The binder, an antibody Fv, covers a surface of a DUF503 domain-containing protein from Thermotogota made of two helical stretches, neighbouring loops and a short piece of strand. Arginines and acidic side chains lie there alongside nonpolar leucine, isoleucine and proline.

Target sequence: MNIGVVNLRVRLFGVRSLKEKRGILRRLMNDLRKKYNISISEVGAHDSKNFFEIGIAMVNTDKAFIEKVFDAIIDYLELYPGMEVEEAEREVW

Starting binder: VH: QVQLVQSGAEVKKPGSSVKVSCKASGYTSKIDTINWVRQAPGQGLEYLGIINTNRGATNYNEKFKGRVTITADKSTSTAYMELSSLRSEDTAVYYCAREESVRGPYVGSFGVWGQGTMVTVSS VL: DVVMTQSPLSLPVTLGQPASISCRSSQSLVDSDGYIFLYWFQQRPGQSPRRLIYQGSYRDSGVPDRFSGSGSGTDFTLKISRVEAEDVGVYYCMQGRELIVTFGQGTKLEIK

Structure prediction before any mutation:
């Protein structure tokens, strides 16, 4: 059994309020939960409209698959205009 | 002010490939995504896929099942769409389009469009 | 995939009269915060598409105020209060809720 975690810090551009940021983030996390077999939550920058931080965890028998899922999630975020992944810290055991 | 300039019209034979370019100029944003859309004569708009030109992340419409490849050259601010195994049904105008964010990180805003590239597939 | 269905597909209109175009999605395009992932585009003959309306109801820069977008959930409408000759073209709705976007079939507006 392998366990993967990744913490992502994401910069947002053009967001005018915390309410708007929270709506964007709620939708994003729900979409990712539907697409991938992961646990995901906001883990920092709760009071910033310019950033969000999310933590993601998954288990799998294949470390390489965990890495591919995390790469796919980062690519998904990078495809959204107005988002930039500034930091990605991951560990796979 | 961002402009998207596409390569010129092409005539291709069935079974070959075409590679259309889309060059961005003017104002450069920190995050730059390019979408590709096509329109067969007399038909509606059909989405092909998207690329982030900085990191090379891509996503494709499943309809094209590996026939489409979208790439980018960050040093020239140019994106490319290659469509392989061409058929007569692939005859269309191919457009690139860029996000022009008005608020937040929203896919599909499509504020800036290229002029279109006519690709004709005939035997 | 989110399916977008437009009606009518052909819309002949007398100059100066109102026009209305309907768009329906197979899934809600409104999130819990009221954000609307619905866009309208105009394509004049021989030209690239041009964005008219974003986020369901906001007019893009340079779009005349005779154009208005409305709707929520799965049902959306583009209205032109008084059709002018330059309004001839094809109008598309589009959803941006998912990364792979989808377009309606298009509505061809003609002056009769």
């Amino acid at each position: 059994m392998n366990i993967g975690v990744v913490n992502l810090r994401v910069r947002l551009f053009g967001v005018r309020s915390l309410k708007e940021k929270r709506g964007i983030l709620r939708r994003l996390m729900n979409d990712l939960r539907k697409k991938y077999n992961i646990s995901i939550s906001e883990v920092g920058a709760h009071d910033s409209k310019n950033f969000f931080e999310i933590g993601i965890a998954m288990v799998n028998t294949d470390k390489a698959f965990i890495e591919k899922v995390f790469d796919a999630i980062i690519d998904y975020l990078e495809l959204y205009p107005g988002m930039e992944v500034e930091e990605a810290e991951r560990e796979v055991w | 002010q961002v402009q998207l300039v596409q390569s010129g019209a092409e005539v291709k034979k069935p079974g070959s490939s075409v590679k259309v370019s889309c060059k961005a100029s003017g104002y450069t944003s920190k995050i730059d995504t390019i979408n590709w859309v096509r329109q067969a004569p007399g038909q509606g708009l059909e989405y092909l896929g998207i690329i982030n030109t900085n990191r090379g992340a891509t996503n494709y419409n499943e309809k094209f099942k590996g026939r489409v490849t979208i790439t980018a050259d960050k040093s020239t601010s140019t994106a490319y769409m290659e469509l392989s195994s061409l058929r007569s049904e692939d005859t269309a105008v191919y457009y690139c389009a860029r996000e022009e964010s008005v608020r937040g990180p929203y896919v599909g805003s499509f504020g800036v469009w290229g002029q279109g590239t006519m690709v004709t597939v005939s035997s | 995939d989110v399916v977008m269905t437009q009606s009518p597909l052909s819309l002949p209109v007398t100059l100066g009269q109102p026009a209305s175009i309907s768009c329906r999605s197979s899934q809600s395009l409104v999130d819990s915060d009221g954000y609307i992932f619905l866009y309208w585009f105009q394509q004049r003959p021989g030209q690239s598409p041009r964005r008219l309306i974003y986020q369901g109801s906001y007019r893009d820069s340079g779009v005349p105020d005779r154009f208005s977008g409305s709707g929520s959930g799965t049902d959306f409408t583009l209205k032109i209060s008084r059709v002018e000759a330059e309004d001839v073209g094809v109008y598309y709705c589009m959803q941006g809720r998912e990364l792979i976007v989808t377009f309606g079939q298009g509505t061809k507006l003609e002056i009769k």

HC and LC mark the binder's heavy and light chains, each numbered sequentially rather than by an antibody scheme. All structures and binding outcomes here are computed, and none has been tested experimentally. Each design is built on and compared with the reference, the best design so far.

## Design 1: HC Val102Tyr/LC Ser32Gln

HC Val102 in CDR-H3 has no steady target contact, while LC Ser32 in CDR-L1 hydrogen-bonds to target Arg26. Does this design outperform the starting binder?

Prediction: Yes, it outperforms and becomes the reference. The tyrosine only grazes target Gly14, the glutamine only grazes target Arg26, and LC Asp31 now rests against target Arg27. These modest contacts do not clearly explain the gain.

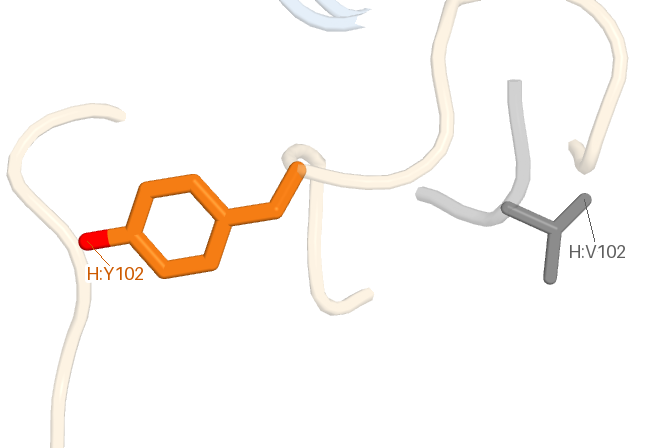
HC Val102Tyr, old side chain gray and new orange, with the old binder laid onto the new pose and no target residue (blue elsewhere) near enough to draw. Here and below, any dashes link polar atoms that lie close in one sampled model; the description keeps to bonds found in a majority of the models.

## Design 2: HC Ser101Val/LC Arg97Asp

HC Ser101 in CDR-H3 makes no steady contact. LC Arg97 in CDR-L3 lies against target Arg27, despite their like charges, and forms a salt bridge with target Asp31. What happens to affinity with these changes?

Prediction: Affinity falls. The valine brushes target Phe13 and Gly82. The aspartate gains a salt bridge and a backbone hydrogen bond to target Arg27, but the bridge to target Asp31 goes, as does one between LC Asp31 and target Arg27. Relieving the repulsion may cost more than it returns.

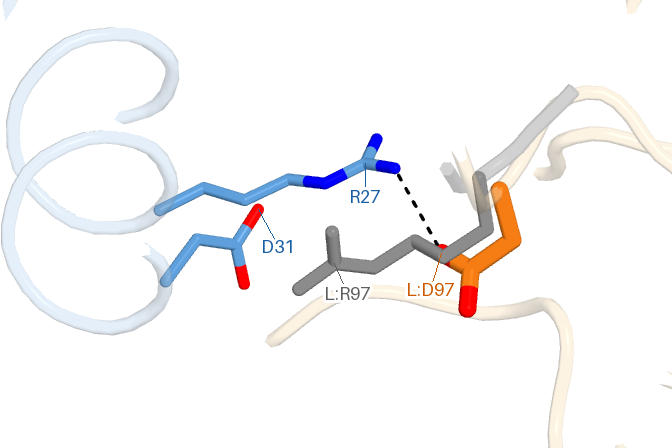
LC Arg97Asp beside target Arg27 and Asp31.

## Design 3: LC Arg97Gln/LC Leu99Trp

In CDR-L3, LC Arg97 pairs with target Asp31, and LC Leu99 sits against target Tyr76 and Leu79. Are these changes likely to strengthen binding?

Prediction: No, they probably weaken it greatly. The glutamine makes a backbone hydrogen bond to target Arg27, and the tryptophan extends its contacts to target Tyr80 and Pro81. The lost salt bridge, the added bulk or both may outweigh that wider contact.

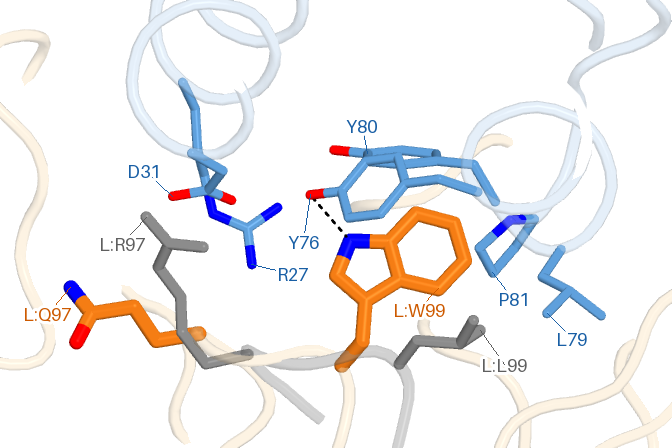
LC Arg97Gln/LC Leu99Trp with target Arg27, Asp31, Tyr76 and Leu79 to Pro81.

## Design 4: HC Gly104Val/LC Asp33Thr

HC Gly104 in CDR-H3 skims target Phe13 and Gly14, and LC Asp33 in CDR-L1 forms a salt bridge with target Arg26. Do these changes make a weaker binder?

Prediction: Yes, a much weaker one. The valine meets target Gly14, Val15 and Gly82, and the threonine meets target Gly23. However, the salt bridge disappears and HC Arg103 comes near target Arg16, so poorer charge pairing is a plausible cause.

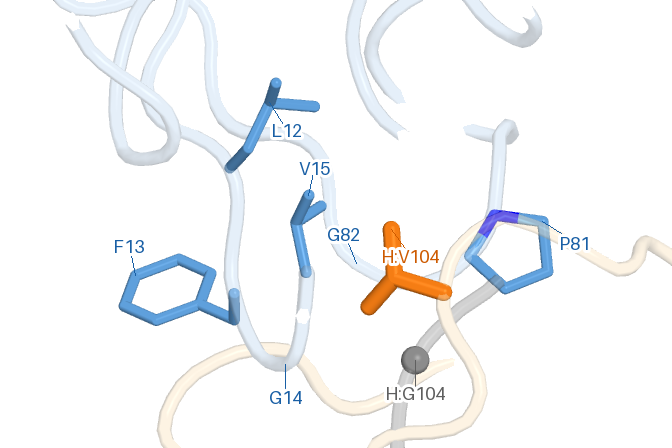
HC Gly104Val among target Phe13, Gly14, Val15 and Gly82.

## Design 5: HC Ala57Tyr/HC Pro105Ile

HC Ala57 in CDR-H2 nestles against target Asp75 and Leu79, and HC Pro105 in CDR-H3 against target Ile24 and Tyr80. How does this design fare compared with the reference?

Prediction: It fares far worse. No reliable bound arrangement emerges, so there are no contacts to read. Tyrosine may overfill the alanine's space, or the loop may need proline's rigidity.

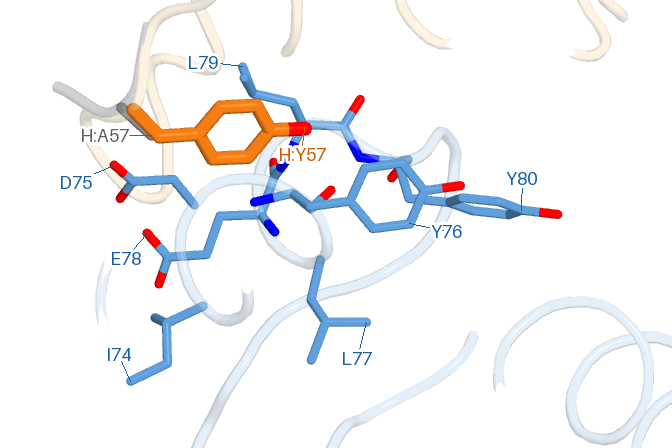
HC Ala57Tyr laid onto the earlier pose, beside target Ile74 to Tyr80.

## Design 6: HC Lys30Val/HC Asn52Asp

HC Lys30 in CDR-H1 just reaches target Glu84, and HC Asn52 in CDR-H2 hydrogen-bonds to the backbone of target Glu78. Does this design outperform the reference?

Prediction: No, it underperforms by a wide margin and cannot be placed with confidence. Aspartate lacks asparagine's hydrogen-bond donor, and both changes make the binder more negative beside an acidic patch, which could explain the result.

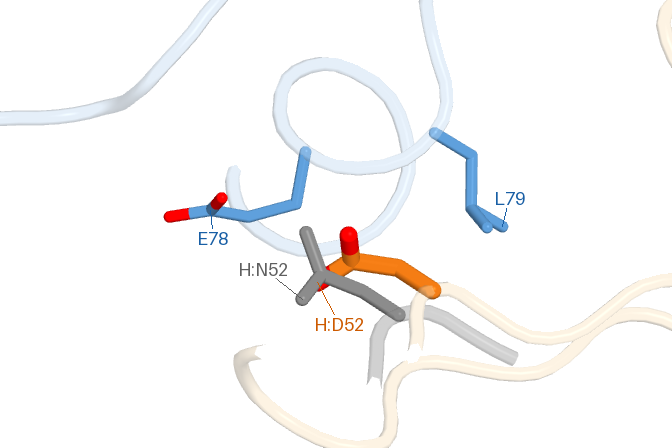
HC Asn52Asp with target Glu78 and Leu79.

## Design 7: HC Asn52Phe/HC Ala57Met

HC Asn52 holds the backbone of target Glu78, while nearby HC Ala57 touches target Asp75 and Leu79. What happens to affinity when both become larger?

Prediction: Affinity falls sharply, and the binder's position is uncertain. Phenylalanine cannot supply the hydrogen bond, and either side chain may crowd CDR-H2 against the target helix.

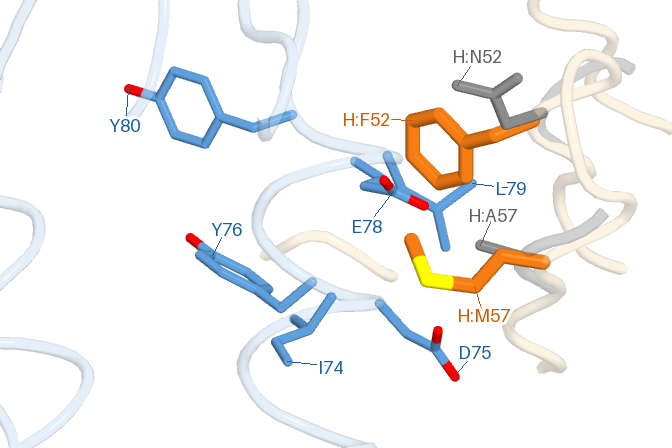
HC Asn52Phe/HC Ala57Met laid onto the earlier pose, near target Asp75, Glu78 and Leu79.

## Design 8: HC Arg55Lys/LC Asp33Ser

HC Arg55 in CDR-H2 lies against target Glu78, forms a salt bridge with it and hydrogen-bonds to the backbone of target Val85. LC Asp33 pairs with target Arg26. Are these changes likely to strengthen binding?

Prediction: No, they probably weaken it. Lysine keeps the Glu78 contacts but misses Val85 here, while serine only brushes target Gly23. The missing Arg26 salt bridge is a likely contributor, as in Design 4.

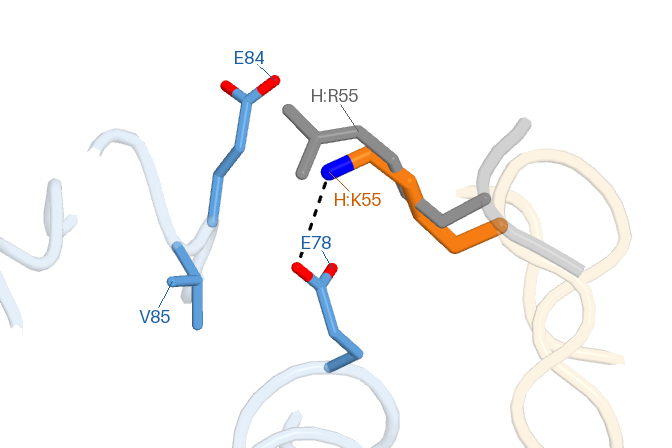
HC Arg55Lys with target Glu78, Glu84 and Val85.

## Design 9: HC Thr58Phe/HC Asn59Met

HC Thr58 and HC Asn59, both in CDR-H2, make only glancing contact with target Leu79. Does replacing them make a weaker binder?

Prediction: Not weaker; stronger, in fact, and this becomes the reference. Methionine settles against Leu79, phenylalanine still hardly reaches it, and HC Ile31 gains contact with target Met83. Better nonpolar cover of the leucine probably helps, though neither change is tested alone.

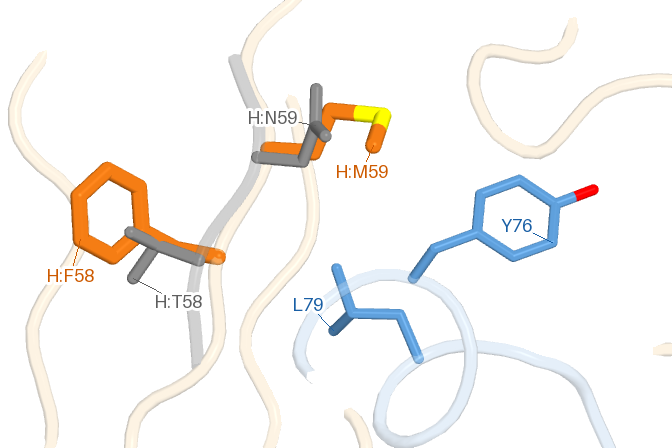
HC Thr58Phe/HC Asn59Met beside target Tyr76 and Leu79.

## Design 10: HC Pro105Ile/LC Arg97Leu

HC Pro105 now rests on target Ile24 and Pro81, while LC Arg97 touches target Arg27 and pairs with target Asp31. How does this design fare against the reference?

Prediction: It fares much worse. Isoleucine adds target Tyr80 and Met83, HC Tyr102 reaches target Phe13, and leucine contacts target Arg27, with a backbone hydrogen bond. Yet both salt bridges lost in Design 2 vanish again, which may outweigh the extra packing. Losing proline may also unsettle the loop.

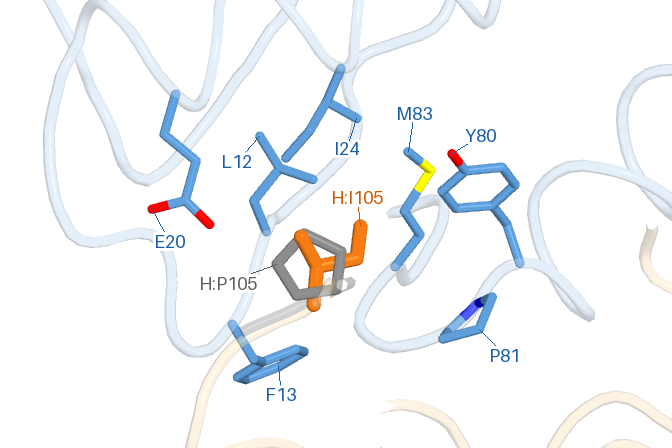
HC Pro105Ile among target Ile24, Tyr80, Pro81 and Met83.

## Design 11: HC Arg55Lys/HC Ser109Tyr

HC Arg55 engages target Glu78 and Val85, whereas HC Ser109 in CDR-H3 has no lasting contact. Does this design outperform the reference?

Prediction: Yes, it outperforms, and both changes carry forward. Lysine keeps both partners this time, and tyrosine lies against target Pro81. LC Tyr35 gains contact with target Glu20, while HC Ile31 leaves target Met83. Aromatic rings pack well on proline, so the tyrosine is a plausible but unproven source of the gain.

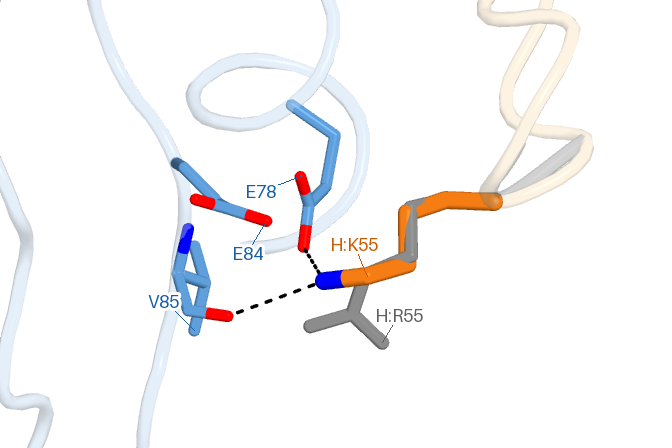
HC Arg55Lys near target Glu78, Glu84 and Val85.

## Design 12: LC Asp33Phe/LC Leu99Lys

LC Asp33 pairs with target Arg26, and LC Leu99 covers target Tyr76 and Leu79. What happens to affinity with these changes?

Prediction: Affinity drops steeply, with no trustworthy pose. Both look mismatched: phenylalanine cannot form the salt bridge, and lysine brings a charge to a nonpolar patch.

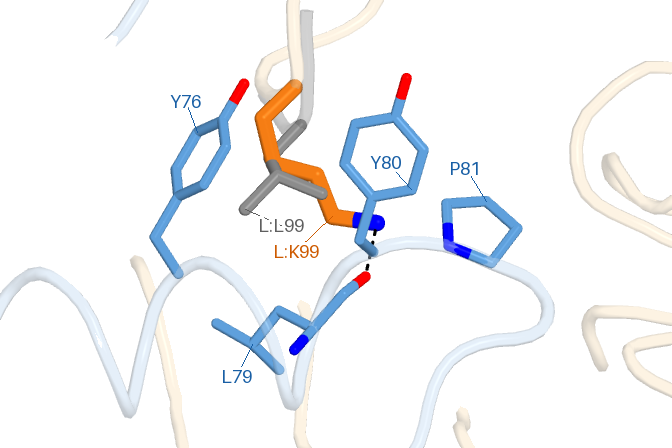
LC Leu99Lys with target Tyr76, Leu79, Tyr80 and Pro81.

## Design 13: HC Lys55Arg/LC Arg97Asp

HC Lys55 holds target Glu78 and Val85, and LC Arg97 bridges to target Asp31. Are these changes likely to strengthen binding?

Prediction: No, they probably weaken it. Arginine adds a salt bridge to target Glu84, and aspartate pairs with target Arg27. However, the two bridges lost in Design 2 go again, and LC Tyr35 leaves target Glu20. The repeated pattern casts suspicion on LC Arg97Asp.

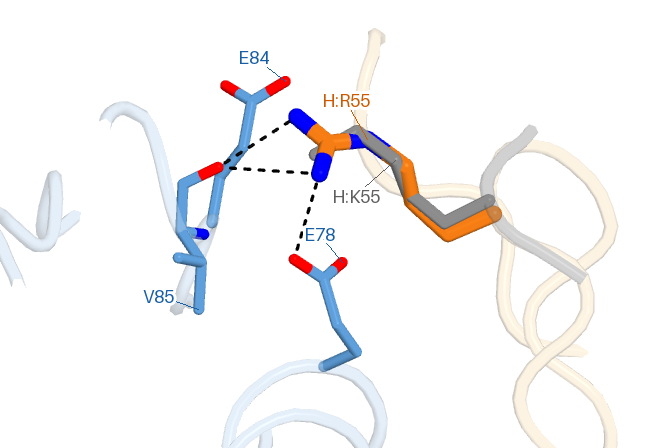
HC Lys55Arg with target Glu78, Glu84 and Val85.

## Design 14: HC Asn52Ile/LC Phe37Tyr

HC Asn52 bonds to the backbone of target Glu78, and LC Phe37 in CDR-L1 leans on target Arg27. Do these changes make a weaker binder?

Prediction: Yes, far weaker. The binder adopts a different pose, with isoleucine on target Phe13 and tyrosine touching target Phe51 and hydrogen-bonding to target Arg9. Losing the asparagine's bond may release the original pose, though the added hydroxyl could also contribute.

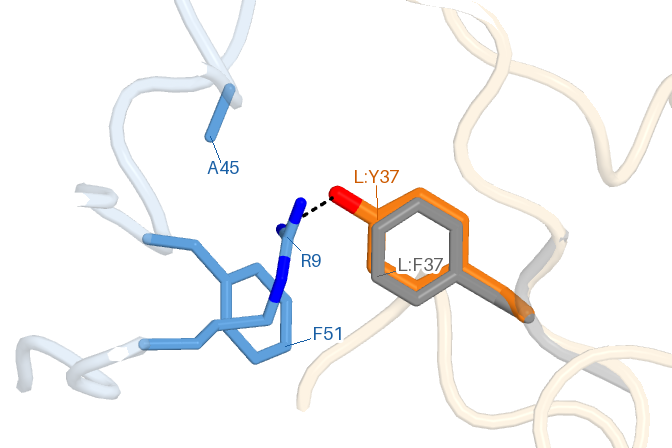
LC Phe37Tyr near target Arg9, Ala45 and Phe51, with the old binder laid onto the new pose.

## Design 15: HC Tyr106Ala/HC Tyr109Val

In CDR-H3, HC Tyr106 lies across target Glu20 and Ile24, and HC Tyr109 covers target Pro81. How does this design fare compared with the reference?

Prediction: It fares worse. Neither smaller side chain keeps a steady contact, suggesting that the reach of one or both rings matters.

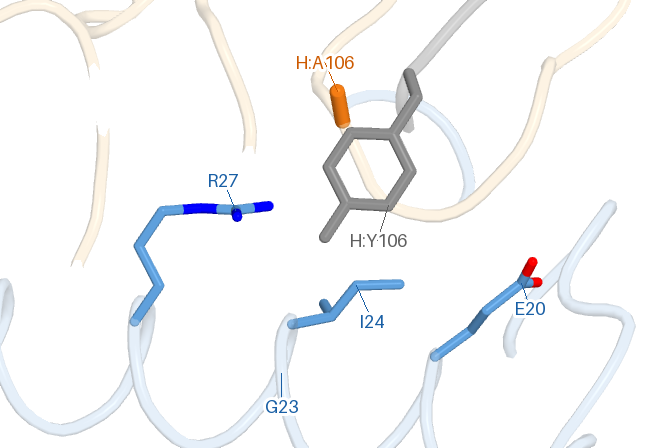
HC Tyr106Ala with target Glu20, Gly23, Ile24 and Arg27.

## Design 16: HC Ile50Phe/LC Leu99Phe

HC Ile50 in CDR-H2 and LC Leu99 both touch target Leu79, and the latter also meets target Tyr76. Does this design outperform the reference?

Prediction: No, it underperforms badly, without a dependable pose. Both positions remain nonpolar, so size or shape around Leu79 is the likelier problem.

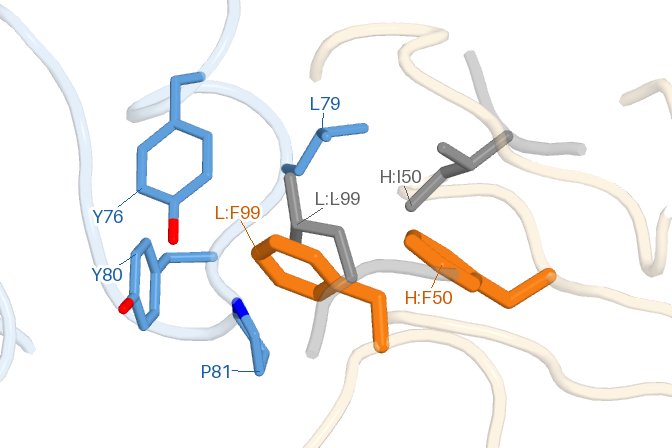
HC Ile50Phe/LC Leu99Phe around target Tyr76, Leu79, Tyr80 and Pro81.

## Design 17: HC Asn52Leu/HC Glu99Asp

HC Asn52 hydrogen-bonds to the backbone of target Glu78, and HC Glu99 in CDR-H3 rests on target Pro81. What happens to affinity with these changes?

Prediction: Affinity falls a long way. Leucine touches Glu78 without the bond, and the shorter aspartate scarcely reaches Pro81. HC Lys30 also loses a salt bridge to target Glu84, and HC Tyr106 leaves target Glu20. Since leucine is near asparagine in size, the amide itself probably matters.

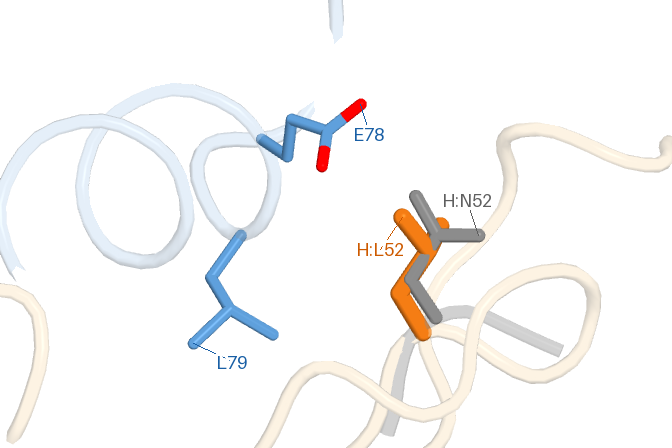
HC Asn52Leu beside target Glu78 and Leu79.

## Design 18: HC Glu99Ile/HC Ser101Trp

HC Glu99 contacts target Pro81, and HC Ser101 now grazes target Phe13 and Gly82. Are these changes likely to strengthen binding?

Prediction: No, they are probably neutral, and the reference stays. Isoleucine keeps the Pro81 contact, while tryptophan spreads over target Phe13 and Glu78 through Met83, hydrogen-bonding to the Met83 backbone. The contacts do not explain why no gain follows.

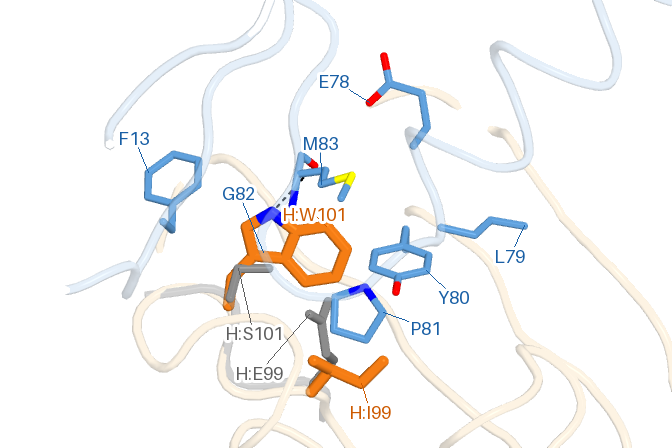
HC Glu99Ile/HC Ser101Trp with target Phe13 and Glu78 to Met83.

## The resulting binder

Design 11 is the best overall, with a confidently modelled interface and far better predicted binding than the start. It carries HC Arg55Lys/Thr58Phe/Asn59Met/Val102Tyr/Ser109Tyr and LC Ser32Gln.

Final sequence: VH: QVQLVQSGAEVKKPGSSVKVSCKASGYTSKIDTINWVRQAPGQGLEYLGIINTNKGAFMYNEKFKGRVTITADKSTSTAYMELSSLRSEDTAVYYCAREESYRGPYVGYFGVWGQGTMVTVSS VL: DVVMTQSPLSLPVTLGQPASISCRSSQSLVDQDGYIFLYWFQQRPGQSPRRLIYQGSYRDSGVPDRFSGSGSGTDFTLKISRVEAEDVGVYYCMQGRELIVTFGQGTKLEIK

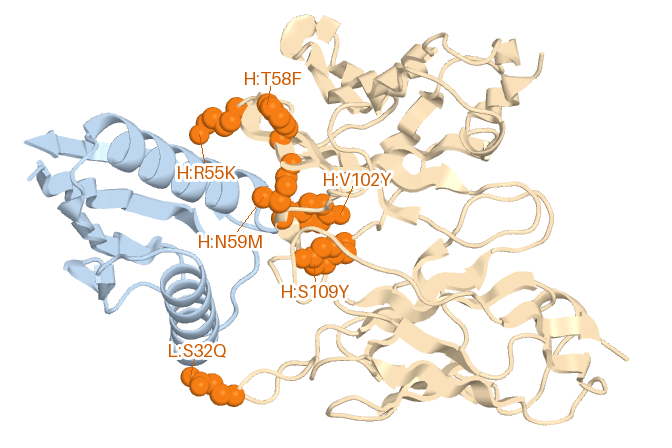
The whole final complex, target pale blue and binder pale orange, with side chains that differ from the start as orange spheres.

## What this target wants

Every change comes paired with another, so preferences at single positions are inferences. Around target Leu79, the predictions favor nonpolar side chains of moderate size, HC Ile50, HC Met59 and LC Leu99, with a small HC Ala57. At target Glu78 they favor the amide of HC Asn52 and a positive charge at HC position 55. In CDR-H3 they favor HC Pro105 and HC Tyr106 over target Ile24, and HC Tyr109 over target Pro81.

Along the charged helix, the predictions favor keeping three salt bridges: LC Asp33 to target Arg26, LC Asp31 to target Arg27, and LC Arg97 to target Asp31. They argue against breaking these pairs, replacing HC Asn52, or putting bulkier side chains at HC positions 50 and 57 or LC position 99. Extra contact alone is no guarantee: the predicted gains come in designs that build out loosely engaged positions while keeping these interactions intact.